The target was the UPF0125 protein HNQ86_000691 from Pseudomonadota.

Target sequence: MAESISVQVAYAAPDSVYLRDLRLPAGATVADALQACDLGQVLPALDVSALPVGIFSRKVGHDHRLRDGDRVELYRPLQLDPMQARRRRARGQDD

Starting minibinder: SNNLLGMSPEEVVERVMEAVASEEKREILDKGAREAIKEFPEFEKEIIKLKLLLLSGSPDAVGAMKKLLRKIKGNPKLHRMFLRTMKQVLN

Here is the predicted structure of the unmutated complex.
């Protein structure tokens, strides 16, 4: 009987990538994975609880229930919608 | 050349960032990344880094794309998989 799941947590910093494997109880959520990982210790200025997240590039909420083999992907705070991406193409906008 | 589909890495990144506002295009990008990682697991960190930077709208994605392209020049199959994924995302 499977009592746990294996998941990854990933975050891309400018010069590195955080990638960790975790084992969590079956039924664990994205929030549980973020609480169990050490990303907030590695990057203490990062407010991990406020970051947008996805599972294999599909955006989900922090209450999303994980499955074995999922990769929890945290996106940087400056994630852009389509209109903002077009505006940033023009010179003079900060990233 | 290292031009992607007749575009510079800067142009490809910009257009991919626009395209991945669409869930369909995000799924295409993710599928290509997972296929590449499955076959070439030694490139996992570089592929994940580029994907996450593209999805975040980070200007660091250009440098990450250039670095990945340099690393895969000696791997023709992975290079072709990369170009196919970019073509599908930008289609």
């Amino acid at each position: 009987m499977a009592e746990s799941i294996s998941v990854q947590v990933a975050y891309a910093a400018p010069d590195s990538v955080y990638l960790r494997d975790l084992r969590l109880p079956a039924g664990a959520t994205v929030a549980d994975a973020l609480q169990a990982c050490d990303l907030g210790q590695v990057l203490p200025a990062l407010d991990v609880s406020a970051l947008p997240v996805g599972i294999f590039s599909r955006k989900v909420g922090h209450d999303h229930r994980l499955r074995d083999g999922d990769r929890v992907e945290l996106y940087r705070p400056l994630q852009l919608d389509p209109m903002q991406a077009r505006r940033r193409r023009a010179r003079g906008q900060d990233d | 050349s290292n031009n992607l589909l007749g575009m510079s890495p800067e142009e490809v990144v910009e257009r991919v960032m626009e395209a991945v506002a669409s869930e369909e295009k995000r799924e295409i990008l993710d599928k290509g990344a997972r296929e590449a990682i499955k076959e070439f697991p030694e490139f996992e960190k570089e592929i994940i880094k580029l994907k996450l930077l593209l999805l975040s709208g980070s200007p660091d994605a250009v440098g990450a794309m250039k670095k990945l392209l340099r690393k895969i020049k000696g791997n023709p199959k992975l290079h072709r998989m990369f170009l196919r994924t970019m073509k599908q995302v930008l289609n």

All structures and effects on binding described here were computed by a predictive model rather than measured.

The first trial made E18R+A21V+L52Q, which by the model's reckoning gave a far weaker binder than its parent, the starting design. Leu52, on binder helix 3, had nestled among target Ala10, Tyr11, Ala12, Glu73 and Tyr75, whereas Glu18 and Ala21 had made no lasting contact. The variant could not be placed reliably, plausibly because polar glutamine suited this largely nonpolar site poorly.

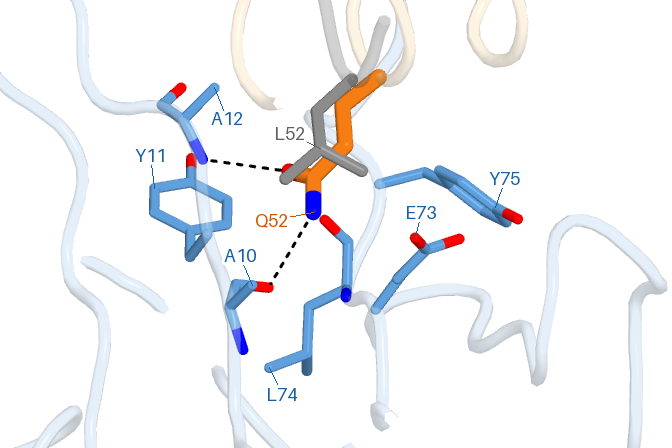
L52Q, with the old side chain gray, the new one orange, and target Ala10, Tyr11, Ala12, Glu73, Leu74 and Tyr75 blue. In every panel, a dashed line is a polar contact in that particular model; some don't hold up in repeat predictions, and the text doesn't count them.

In the second trial, the sequence containing S56N was predicted to bind more loosely than the parent. Ser56, at the end of helix 3, had hydrogen-bonded to the backbone of target Arg76. With the longer asparagine, the binder shifted and the residue only grazed target Tyr75, Arg76, Leu78 and Pro82, suggesting that the bond's geometry had been spoiled.

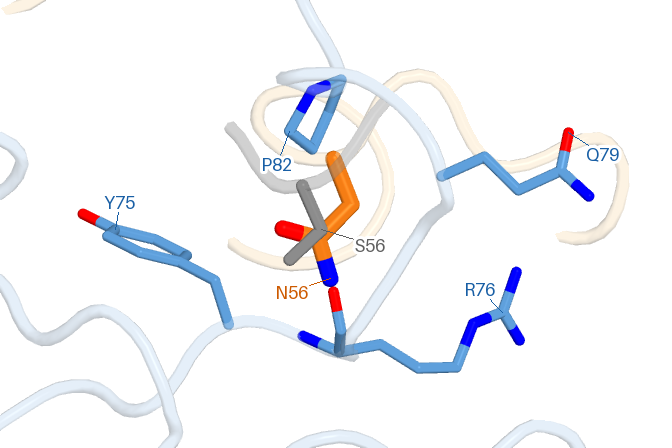
S56N beside target Tyr75, Arg76, Gln79 and Pro82.

With E18D+E23H+E44K+K45L applied in the third trial, predicted binding went down. Asp18 brushed target Arg88, His23 rested on target Arg58, and Leu45 reached target Leu19 as well as Val17. However, Lys44 kept little of the glutamate's contact with target Leu19, binder Ile48 lost that leucine, and binder Asp60 left target Pro14. These losses may have outweighed the new packing.

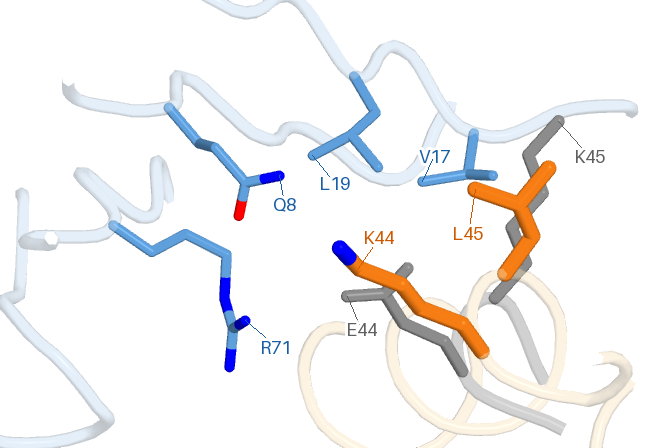
E44K+K45L beside target Gln8, Val17, Leu19 and Arg71.

The fourth trial's binder, carrying L5G+F40H+S56N+K87I, outperformed the parent in modelled binding and became the new parent. Asn56 lay against target Tyr75 and Arg76, retained the bond to the arginine's backbone and added another through its own backbone. Binder Lys49 gained contact with target Val17, while Ser58 and Asp60 lost their bonds to target Arg76. The other three replaced residues stayed off the interface. Since S56N alone had been unfavorable, they may have altered how the asparagine was presented, but no single replacement could be credited.

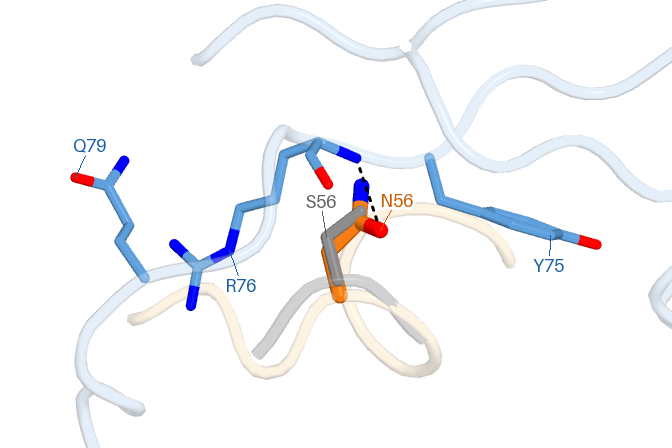
S56N beside target Tyr75, Arg76 and Gln79.

The fifth trial's E14V+R34V+E44H+K45V variant was computed to be a much weaker binder than this parent. Glu14 had touched target Met83, Arg34 target Phe56, and Lys45 target Val17 and Leu19, while Glu44 had hydrogen-bonded to target Gln8. No dependable complex emerged. Arginine and lysine can pack through their long hydrocarbon stems, a reach that valine may have lacked.

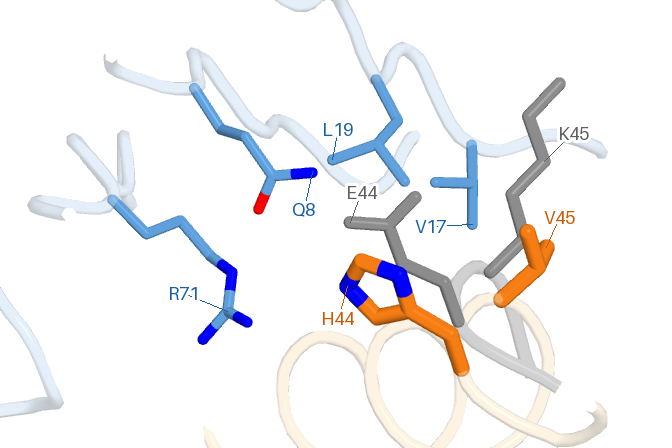
E44H+K45V near target Gln8, Val17, Leu19 and Arg71.

In the sixth trial, the sequence containing R34I+K51L+D60M bound far more loosely in the prediction. Ile34 and Met60 preserved contact with target Phe56 and Pro14, respectively. Lys51, however, had formed a hydrogen bond to target Ser57 and a salt bridge to target Glu73, and leucine could supply neither. That loss was a likely cause, which a new salt bridge from binder Glu27 to target Arg58 did not offset.

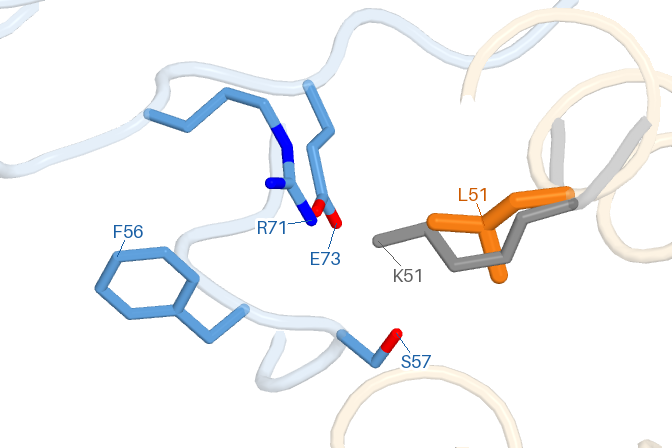
K51L among target Phe56, Ser57, Arg71 and Glu73.

When the seventh trial applied D30F+K45V+L52N, expected binding fell steeply. Asp30 had lain against target Phe56 and Ser57, and Lys45 against target Val17 and Leu19, but the variant's position was uncertain. As in the first trial, a polar amide in place of Leu52 was a suspect, though not an isolated one.

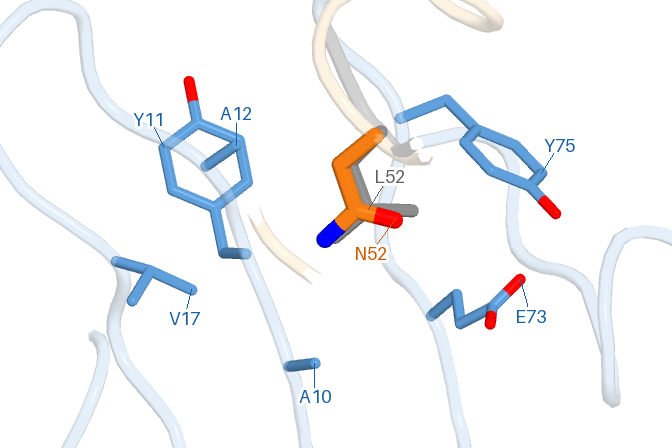
L52N, overlaid on the parent's pose, with target Ala10, Tyr11, Ala12, Val17, Glu73 and Tyr75.

Carrying only E44K, the eighth trial's binder was predicted to underperform the parent by a wide margin. Lys44 still touched target Leu19, but it lost the glutamate's hydrogen bond to target Gln8 and brought positive charge near target Arg71. The backbone bond from Asn56 to target Arg76 also disappeared. Position 44 thus appeared to need suitable charge and hydrogen bonding as well as packing.

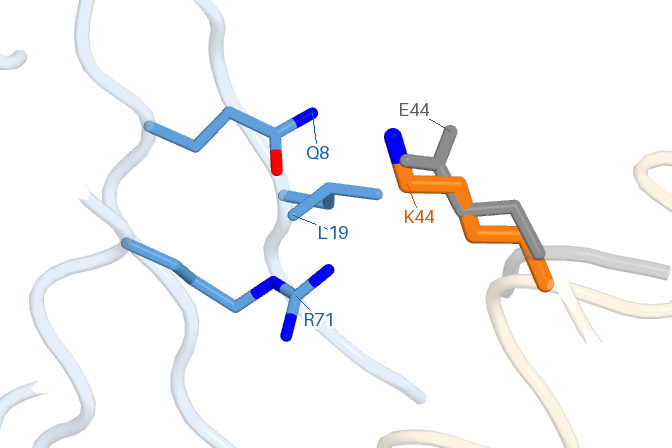
E44K near target Gln8, Leu19 and Arg71.

The model judged the ninth trial's R26L+D30W+R34F+I37S variant a far weaker binder. On helix 2, Arg26 had bonded to the backbone of target Ser57, Asp30 and Arg34 had leaned on target Phe56, and Ile37 had skimmed target Arg71. Leucine could not make the arginine's bond, and the aromatic rings may have crowded the target loop, but there was no trustworthy complex to confirm this.

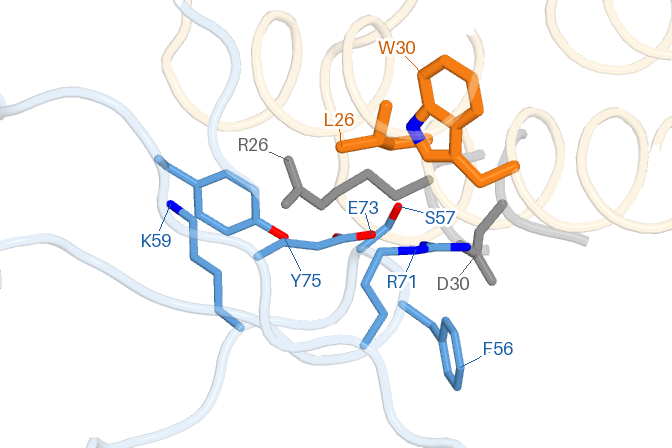
R26L+D30W, overlaid on the parent's pose, with target Phe56, Ser57, Lys59, Arg71, Glu73 and Tyr75.

The tenth trial's sequence, containing E14K+L55M+K66L+R70K, was expected to bind much less tightly. Met55 met target Ser57 as leucine had, and binder positions 66 and 70 remained out of contact. Lys14 lost the glutamate's contact with target Met83, and Asn56 its backbone bond to target Arg76. These modest changes did not readily explain so large a decline.

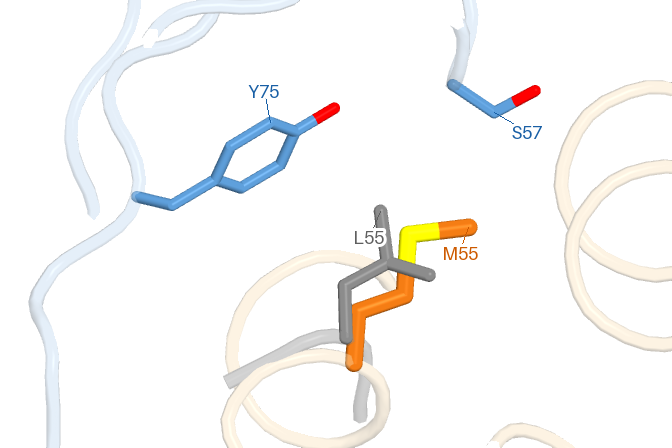
L55M beside target Ser57 and Tyr75.

With E23N+K51G+L55K in the eleventh trial, computed binding dropped sharply. Binder position 23 remained marginal, while Gly51 gave up the lysine's bonds to target Ser57 and Glu73. Lys55 took over the salt bridge and bonded to the backbone of target Phe56, but no longer packed against Ser57. Relocating the charge apparently did not suffice, and glycine may also have loosened helix 3.

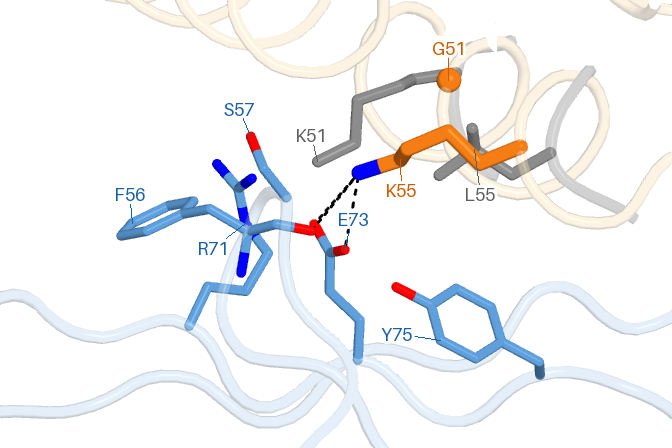
K51G+L55K among target Phe56, Ser57, Arg71, Glu73 and Tyr75.

The binder carrying E23Y+K45V+D60L, in the twelfth trial, fell far short of the parent in predicted binding. Tyr23 merely brushed target Lys59, and Leu60 kept the contact with target Pro14. Val45 scarcely reached target Val17 and Leu19, where lysine had packed, and binder Lys49 lost target Ser16. Poorer coverage of this target strand was a plausible cause.

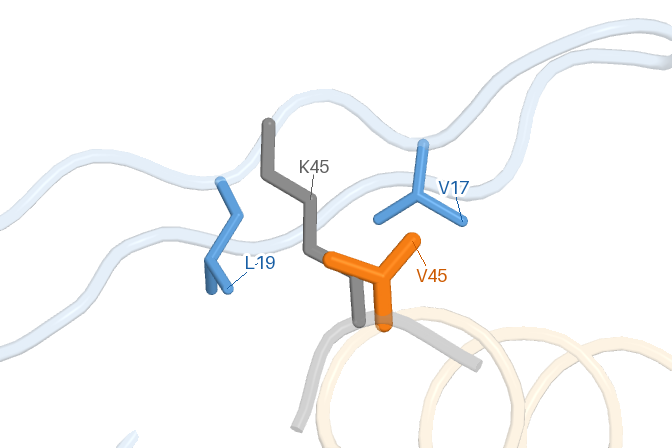
K45V beside target Val17 and Leu19.

In the thirteenth trial, E23H+E27R+L52F+D60E gave a much weaker binder by the model's estimate. Glu23 and Glu27 had lightly touched target Arg58, and Asp60 had rested on target Pro14; the variant found no convincing placement. Phenylalanine may have overfilled the site of Leu52, or Arg27 may have repelled target Arg58.

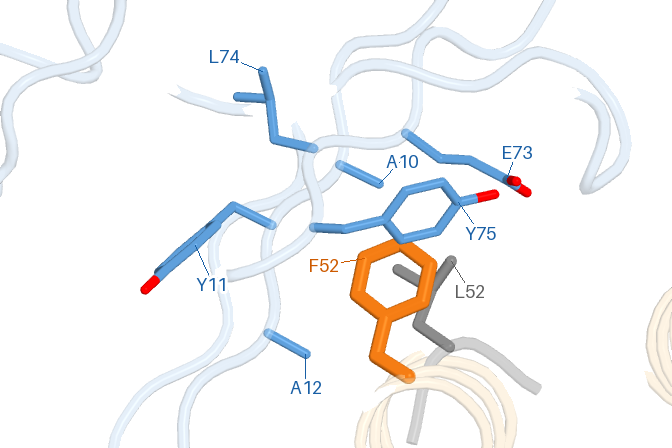
L52F among target Ala10, Tyr11, Ala12, Glu73, Leu74 and Tyr75.

The fourteenth trial's sequence, containing D30K+E42K+K49E+N56S, was modelled as binding far more loosely. Glu42 had made no regular contact, but Asp30 had met target Phe56 and Ser57, Lys49 target Ser16 and Val17, and Asn56 target Tyr75 and Arg76. With three simultaneous charge reversals and no reliable complex, the cause remained unresolved.

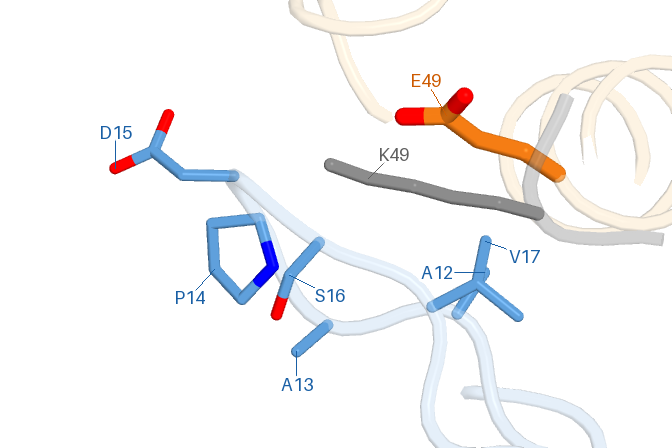
K49E along target Ala12 through Val17.

When P9Y was applied in the fifteenth trial, predicted binding went up, and the replacement was carried forward. Neither proline nor tyrosine at this helix 1 position engaged the target, and binder Asn56 even lost its backbone bond to target Arg76. The contacts did not explain the gain, although an effect on the binder's own fold was possible.

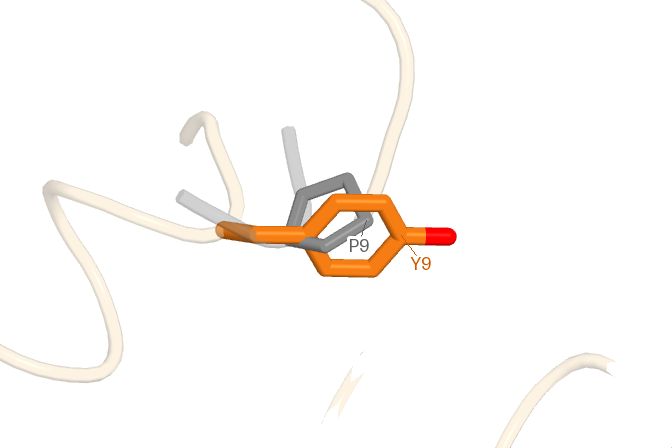
P9Y, with no target residue close enough to draw.

The sixteenth trial's binder, carrying V12L+L50M+N91Q, surpassed the parent in computed binding and succeeded it. None of these positions held a contact before or after. Elsewhere, binder Lys49 gained packing against target Ala12, and Leu53 against target Ala13 and Pro14, while Asp30 lost a hydrogen bond to target Ser57 and Asp60 left target Pro14. Repacking within the binder may have seated helix 3 more closely.

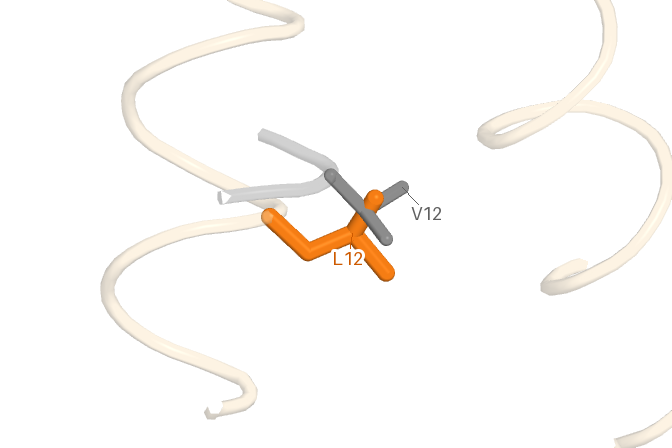
V12L, with no target residue near enough to appear.

By the model's reckoning, the seventeenth trial's D30K+K45D+I48K+N56S variant was a far weaker binder than that parent. Asp30 had adjoined target Phe56 and Ser57, Lys45 target Val17, and Ile48 target Leu19 and Arg71, while Asn56 had bonded to target Arg76 and Pro77. The variant could not be positioned with confidence. Repulsion between Lys48 and target Arg71, and the shorter reach of Ser56, were possible contributors.

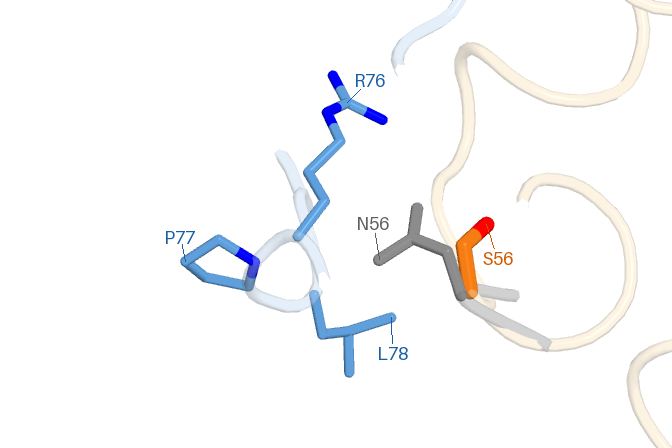
N56S, overlaid on the parent's pose, with target Arg76, Pro77 and Leu78.

The best design was that of the sixteenth trial. It carried L5G+P9Y+V12L+F40H+L50M+S56N+K87I+N91Q and was predicted to bind far better than the starting design, through a confidently modelled interface.

Final sequence: SNNLGGMSYEELVERVMEAVASEEKREILDKGAREAIKEHPEFEKEIIKMKLLLLNGSPDAVGAMKKLLRKIKGNPKLHRMFLRTMIQVLQ

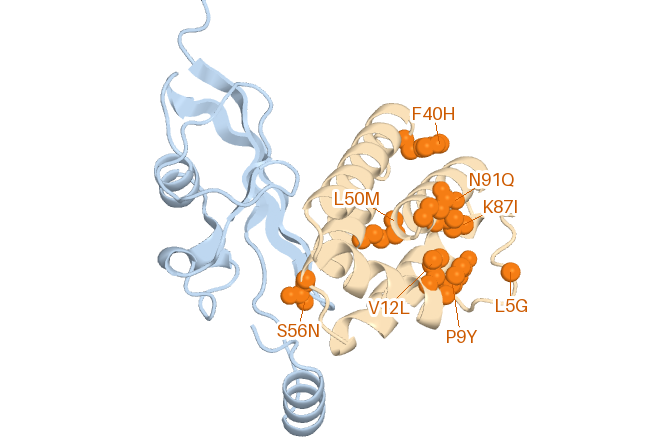
The final complex, with the target pale blue, the binder pale orange, and side chains that differ from the start as orange spheres.

The predictions favored a binder whose helix 3 carried most of the interface. Its nonpolar residues were Leu52, in the site around target Ala10, Tyr11, Ala12 and Tyr75, with Ile48 on target Leu19 and Leu53 on target Ala13 and Pro14. Around them, the preferred side chains were an acid at 44 near target Gln8 and Arg71, a long chain at 45 to reach target Val17, and a lysine at 51 linking target Ser57 and Glu73. Asparagine at 56 bonded to target Arg76 and Pro77, but was favored only alongside other replacements. On helix 2, Arg26, Asp30 and Arg34 held target Phe56 and Ser57.

The clearest thing to avoid was lysine at binder position 44. Polar or aromatic residues at 52, valine at 45 and removal of Lys51 were also disfavored, though only tested in combinations. Seven of the eight retained replacements lay outside the interface, so the predictions favored preserving the contact residues while varying the structure that supported them.